Changing a minibinder against a Planctomycetota acyl-CoA thioesterase

The target was an acyl-CoA thioesterase from Planctomycetota.

Target sequence: MAYSNTYAIRFNDVDHARILYYPTFLHYFHCCFEDFFEHAVGFHYKRVLTEHRVGFPVVHLDVDFKSPLRFGDHVQFTLNVERIGTKSVTFHYVGKRVETEVQCVEASITTAVMNMDTYQAIELPSQYREWFTKHLAK

Starting binder sequence: GERVVEMDARELARELPERGDDDDDVRSLRAVLSEEPFRLSLTFSPFASPARVRKIVERAWPVVMRALRSR

Here is the predicted structure of the unmutated complex.
Amino acid sequence: MAYSNTYAIRFNDVDHARILYYPTFLHYFHCCFEDFFEHAVGFHYKRVLTEHRVGFPVVHLDVDFKSPLRFGDHVQFTLNVERIGTKSVTFHYVGKRVETEVQCVEASITTAVMNMDTYQAIELPSQYREWFTKHLAK
Amino acid sequence: GERVVEMDARELARELPERGDDDDDVRSLRAVLSEEPFRLSLTFSPFASPARVRKIVERAWPVVMRALRSR
Repeated sequence: MAYSNTYAIRFNDVDHARILYYPTFLHYFHCCFEDFFEHAVGFHYKRVLTEHRVGFPVVHLDVDFKSPLRFGDHVQFTLNVERIGTKSVTFHYVGKRVETEVQCVEASITTAVMNMDTYQAIELPSQYREWFTKHLAK
Repeated sequence: GERVVEMDARELARELPERGDDDDDVRSLRAVLSEEPFRLSLTFSPFASPARVRKIVERAWPVVMRALRSR
């Protein structure tokens, strides 16, 4: 099951050419990731970090920039779990401009799974495997 | 074309002297950027926090874009 959320492109998000400054997409991907925990999993990302002490740092990312976003556009990001490994998880993001339904960006972000106290890679805990399996892409 | 940028720990320290709040120990970065299609791939060793990834991309972006446009 995919998770989706919509964000407005703000004046501070664009450069003088009036298009989204491309590194800002990384901000939206992370916002969507945190919102996925809160709204789809039902377990806020703050609790992931502070109670379970599990982190998901980035190992690799691929981003395809397909169409620009401008101030005043609304982008709907859809997150799916692409792959669940033993010590890694890959999340897939698609951003569509609401006004035209055009796909503007597509990304795959692979994370390690980390113990936040030791900063060492760990196996994905079983609870997280169960949570993410419910959101695997078809 | 495709443009490949690789940075080791010394180069990363020079480009990103501040370490923020995360405790990751990024030793190297491999970045691939192409114009057609417009695609970015980043690989971190061993890994990088989301905050570190954003800082790296924000600081490197103008330099990489100038290099691609001037080819």

All structures and binding outcomes described here were computed predictions, not measurements.

The predicted effect of the binder changes F38I+R39H+P50Q+V53I on binding was strongly detrimental. I38 kept its backbone hydrogen bond to target F65 but no longer reached target Y22, and H39 gave up the salt bridge to target D64. Q50 and I53 kept the same partners as before. The starting design was retained.

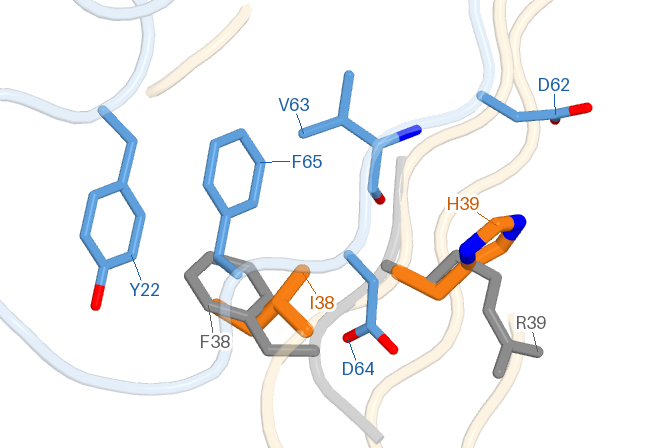
F38I and R39H near target Y22, D62, D64 and F65, with old side chains gray, new ones orange and target residues blue. Each close-up shows one of several predicted models, with close polar atoms joined by dashes; the description keeps to bonds found in a majority of the models.

Predicted engagement of the target by the F38M+L42M+F44H mutant waned sharply. M42 preserved the leucine's contacts, but M38 lost target Y22 and H44 lost target V58. The backbone pairing at these positions survived, suggesting that it needed support from nonpolar side chains.

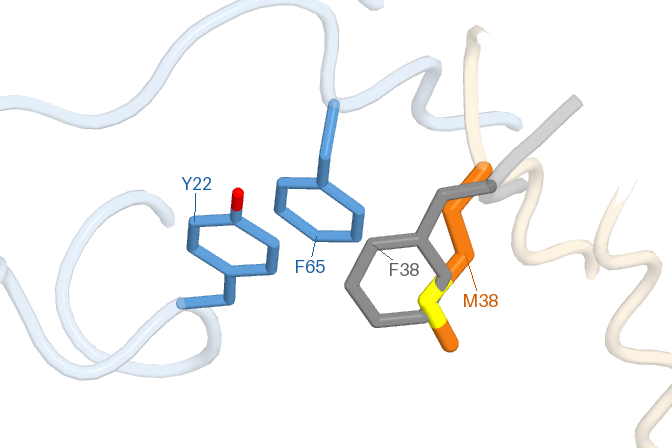
F38M beside target Y22 and F65.

The R39K+A48F+R54Y+W61Y form was expected to grip the target far less tightly than the start. Binder R39 had paired with target D64, R54 had hydrogen-bonded to target H27, and W61 had covered target Y21, Y22 and P23. The mutant could not be placed reliably, so its contacts were unknown.

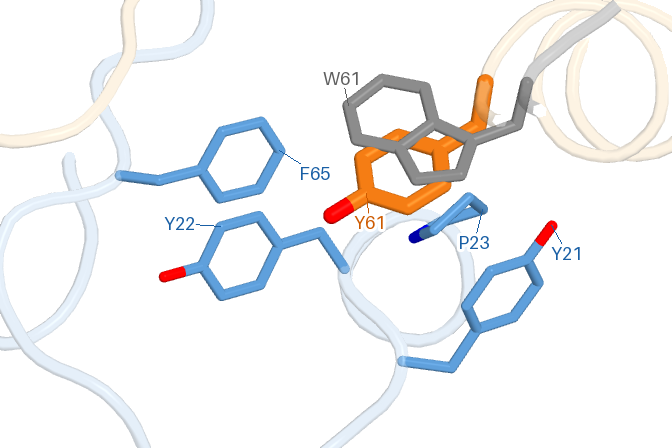
W61Y beside target Y21, Y22, P23 and F65.

The computed effect of S41Y+V57L+W61S+P62F was also very unfavorable, and no dependable complex emerged. Serine could hardly cover target Y21, Y22 and P23 as tryptophan had, while the larger L57 may have crowded target P23 and L26. Neither explanation was tested alone.

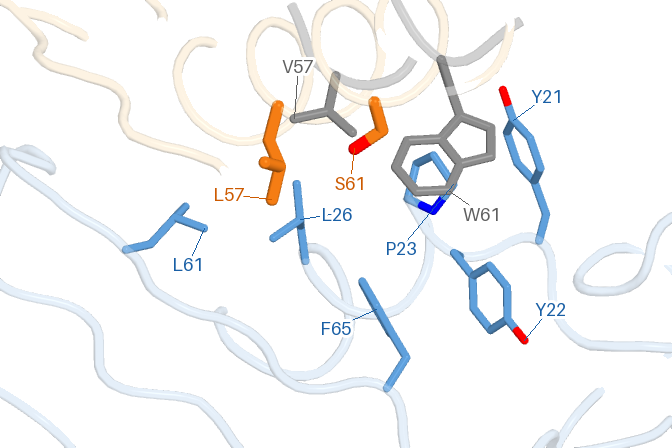
W61S and V57L, overlaid on the earlier pose, near target Y21, Y22, P23 and L26.

Modelled engagement fell steeply with F38Y+L42V+A48Y+P50S. The original residues had met target Y22, F65, L61, V58 and H30, so the changes spanned much of the site. With the mutant's placement uncertain, contacts could not identify the cause.

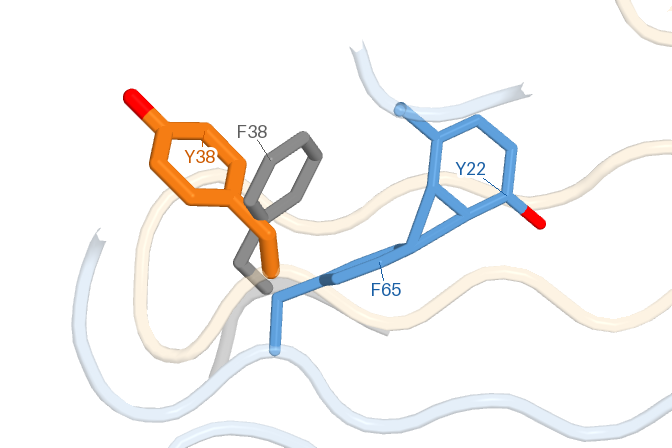
F38Y beside target Y22 and F65.

The P37S+F38Y+R54E form was predicted to grip the target more tightly, and it became the best design so far. Where proline had made no steady contact, S37 hydrogen-bonded to target D64 and rested against target K66. Y38 kept an aromatic ring against target Y22 and F65, and E54 still touched target H27 without the old hydrogen bond. Binder R39 lost its salt bridge. The serine's contacts plausibly helped, though no change was isolated. F38Y had also appeared in the previous mutant, a reminder that a poor combination can contain an acceptable change.

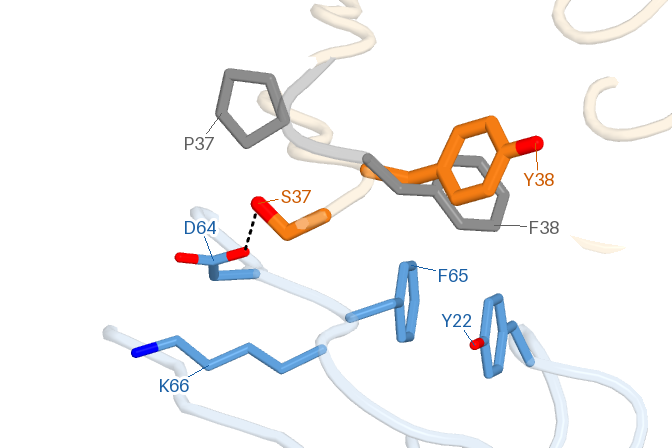
F38Y and P37S near target Y22, D64, F65 and K66.

On this new background, S37Y+Y38R+S41D+L42Y was highly detrimental to predicted binding and left the binder's position unresolved. It removed the serine bonded to target D64 and the ring against target Y22 and F65. It also put an acid where S41 had bonded to target D62, inviting repulsion.

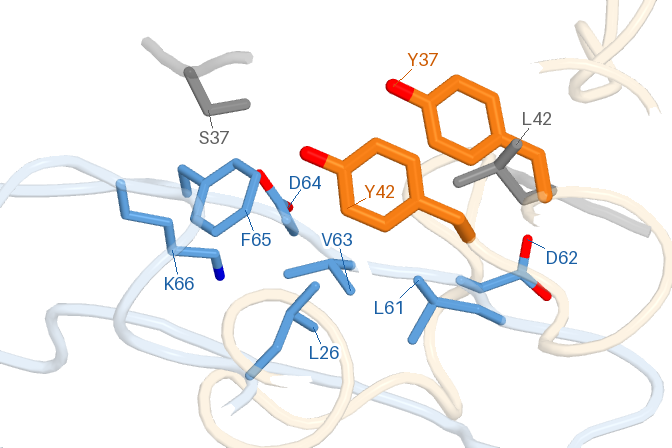
S37Y and L42Y, overlaid on the earlier pose, near target L26, L61, D64 and K66.

Computed engagement by the S41V+F44L+F47M mutant persisted essentially unchanged. V41 traded a hydrogen bond for close contact with target H60 and D62, and L44 still lay against target V58 and V59. M47 left the patch of target P57, V59, A112 and M114 for target Y119, while binder P46 picked up V59 and M114. Gains and losses may have balanced, and the changes were not kept.

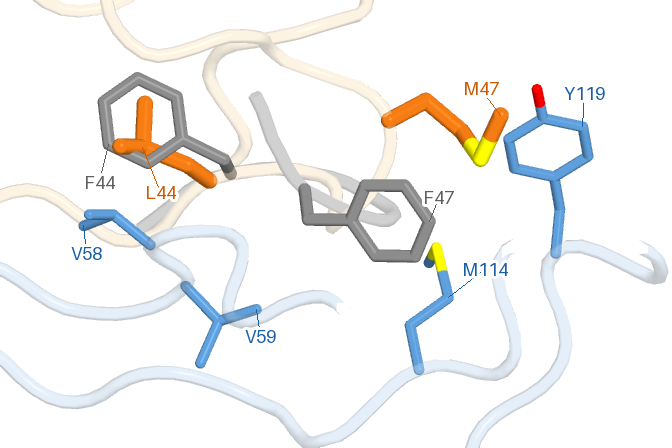
F47M and F44L near target V58, V59, M114 and Y119, with the old binder overlaid on the new pose.

The A48I+P50A+W61Y form was expected to hold less tightly than the best design so far. Y61 reached target Y21 and Y22 but, unlike the larger tryptophan, missed P23 and F65. I48 lost the backbone hydrogen bond to target V58, whereas A50 stayed against target H30.

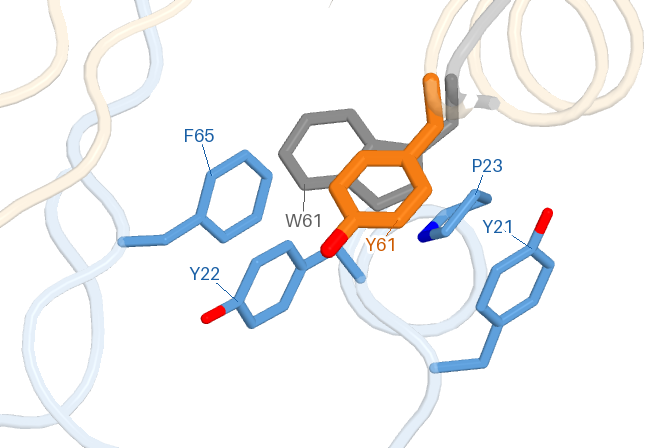
W61Y near target Y21, Y22, P23 and F65.

The modelled effect of Y38F+F44Y+E58K on binding was detrimental. F38 kept the tyrosine's partners, Y44 added target L61, and K58 settled against target Y21 and P23, which glutamate had only grazed. These contacts did not explain the decline.

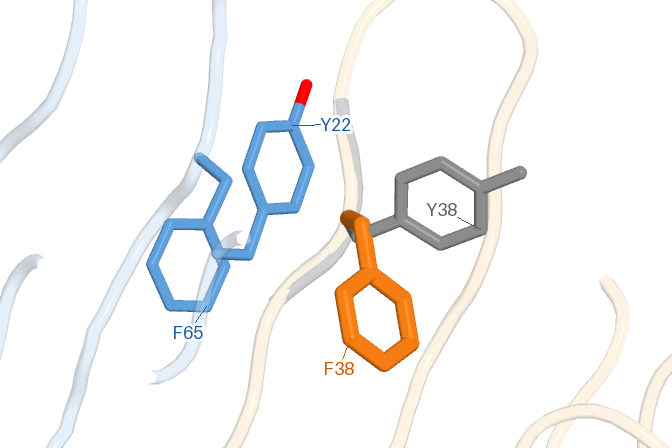
Y38F beside target Y22 and F65.

Predicted engagement by the R39Q+L42H+E54Y mutant dropped greatly, with no trustworthy bound arrangement. A polar histidine may have been a poor substitute for leucine against target L61, though the other changes could have disturbed contacts with target D64 and H27.

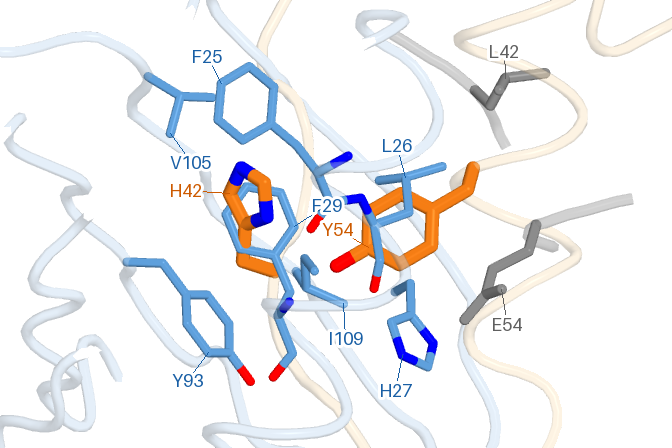
L42H and E54Y, overlaid on the earlier pose, near target F25, L26, H27 and F29.

The L42A+F44L+E54I form had a looser predicted grip. A42 and L44 kept their predecessors' partners, and I54 added target L26. In the binder's loop, however, F47 lost target P57 and V59, and A48 lost its bond to target V58. Since F44L had been tolerated earlier, suspicion fell more on the other changes or on the combination.

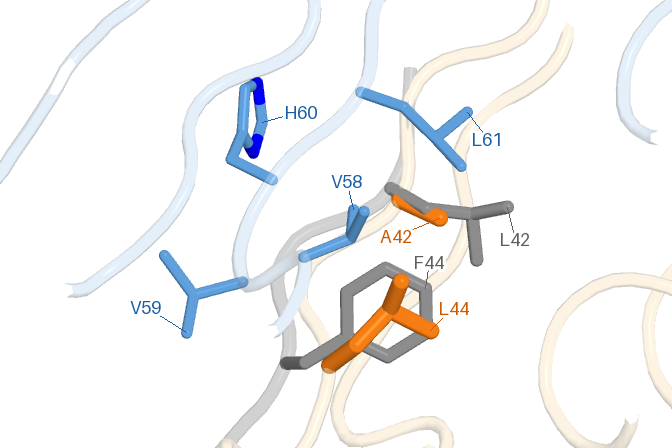
F44L and L42A along target V58, V59, H60 and L61.

The computed effect of E36K+F44L+F47H+A48L was about neutral, and it was not adopted. L44 held on to target V59 but lost V58, while K36 remained peripheral. H47 and L48 only brushed the target, giving up the phenylalanine's nonpolar patch and the alanine's backbone bond. Those loop contacts therefore seemed less important than they looked.

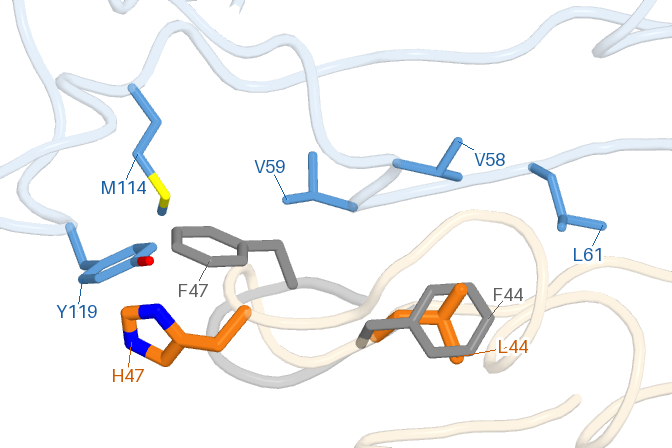
F47H and F44L near target V58, V59, M114 and Y119, with the old binder overlaid on the new pose.

Engagement was predicted to wane with P46S+A48Y+P50S+W61L. S46 stayed marginal, Y48 kept the backbone bond to target V58, and S50 gained a hydrogen bond to target H30. The leucine replacing W61, though, touched only target Y22, leaving Y21, P23 and F65. This again suggested a need for a broad ring there.

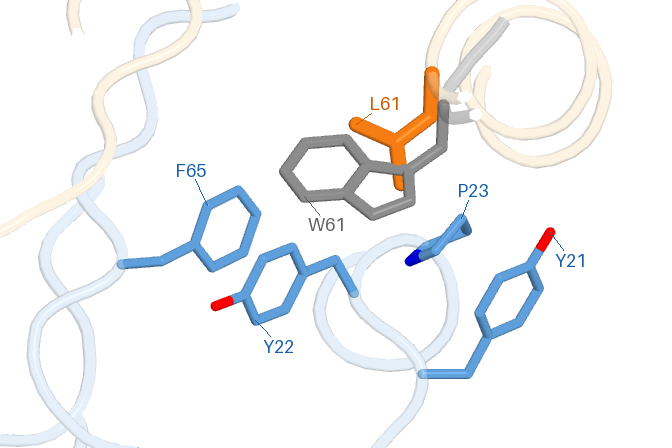
W61L beside target Y21, Y22, P23 and F65.

The T43N+F44W+F47Y form was modelled to grip much less tightly. N43 still bonded to target H60, Y47 kept the same patch, and W44 added contact with target L61 and a hydrogen bond to the backbone of target V58. Binder L42 lost its side-chain contact with L61, perhaps displaced by the tryptophan, but the contacts did not account for so large a fall.

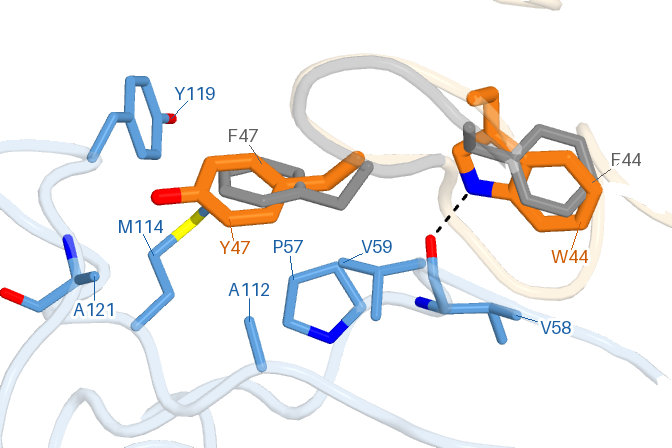
F47Y and F44W near target P57, V58, V59, A112 and M114.

The predicted effect of S41V+L42V+V53A+E58A on binding was favorable, making this the best design so far. V41 leaned on target D62 instead of hydrogen-bonding to it, V42 stayed against target L61, A53 still met target V58, and A58 formed a backbone hydrogen bond with target Y21. Binder L40 gained target F65 and F44 gained target L61, while R39 switched from target D64 to a salt bridge with D62, and S37 lost its bond to D64. Valine suits β-strands, and smaller side chains may have let the surfaces settle together, but the credit belonged to the set.

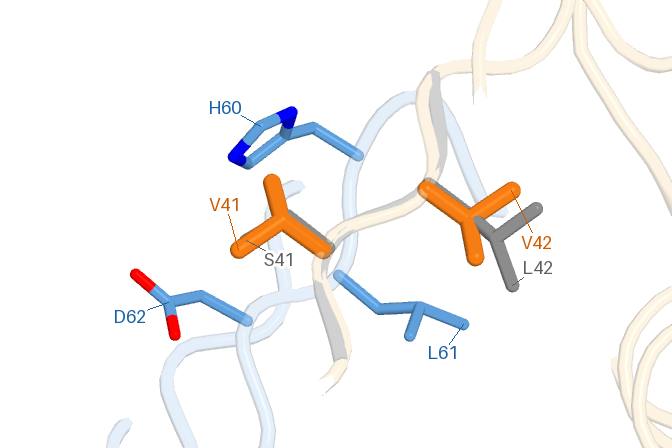
L42V and S41V along target H60, L61 and D62.

Against that design, computed engagement by the Y38K+V41I+V42F+A58I mutant weakened greatly. K38 kept target Y22 and its backbone bond but lost side-chain contact with target F65. F42 met target L61 while binder F44 lost it, possibly through crowding. I41 stayed on target D62, and new contacts from I58 to target Y21 and P23 evidently did not compensate.

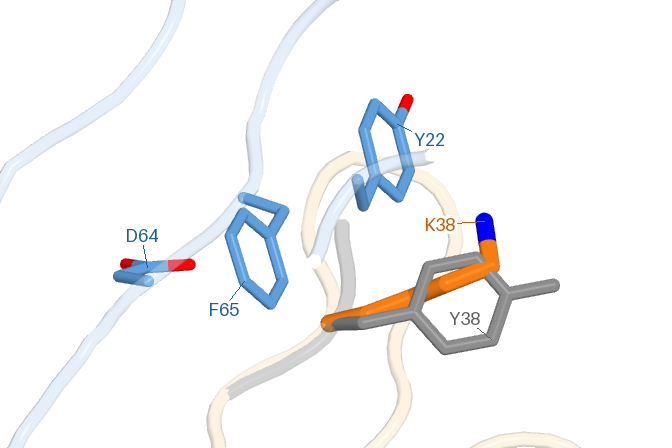
Y38K near target Y22, D64 and F65.

The T43N+F44M+E54S+W61I form was expected to bind far less tightly and could not be positioned with confidence. It removed both the ring that had lain on target V58, V59 and L61 and the one spanning target Y21, Y22, P23 and F65, a plausible but unproven cause.

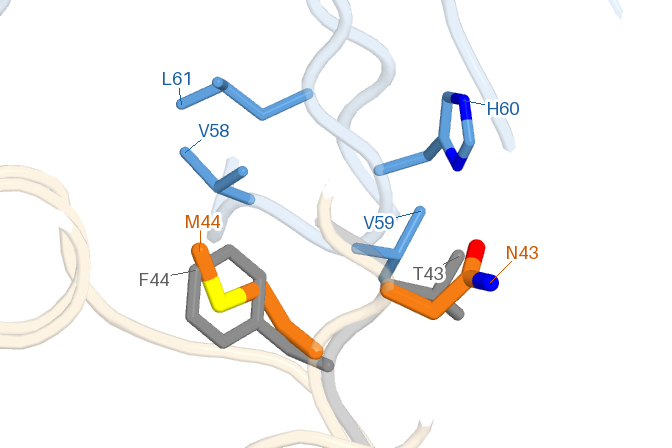
F44M and T43N along target V58, V59, H60 and L61.

The best design overall carried P37S+F38Y+S41V+L42V+V53A+R54E+E58A. It was predicted to bind better than the start, with a confidently modelled interface.

Final binder sequence: GERVVEMDARELARELPERGDDDDDVRSLRAVLSEESYRLVVTFSPFASPARAEKIVARAWPVVMRALRSR

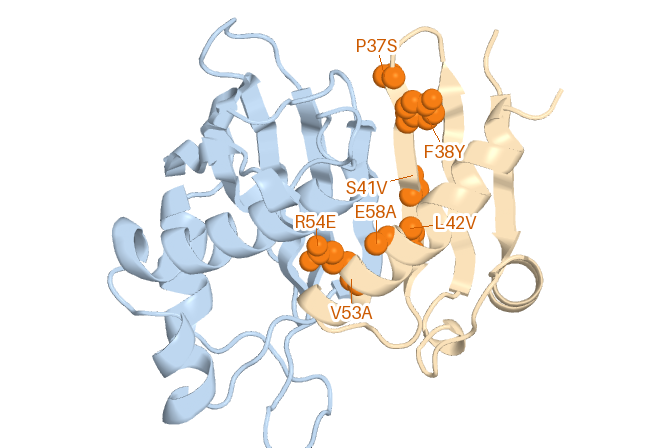
The final complex, with the target pale blue, the binder pale orange and side chains that differ from the start as orange spheres.

The predictions favored a binder whose strand at positions 38 to 44 paired, backbone to backbone, with target V59, L61, V63 and F65. Along that strand they preferred tyrosine or phenylalanine at 38 against target Y22 and F65, valine or leucine at 42 against target L61, and phenylalanine at 44 against target V58 and V59, with leucine sometimes tolerated. On the binder's helix they favored tryptophan at 61 across target Y21, Y22, P23 and F65, and every mutant that replaced it fared worse. The best design also kept P50 against target H30 and V57 against target P23 and L26, with valine at 41 and alanines at 53 and 58. Binder loop positions 47 and 48 were more forgiving.

Because changes always came in groups, the things to avoid were inferences: nonaromatic residues at binder position 38, bulky or polar ones at 42, larger or more polar rings at 44, and anything smaller than tryptophan at 61. Extra contacts alone did not guarantee better predicted binding.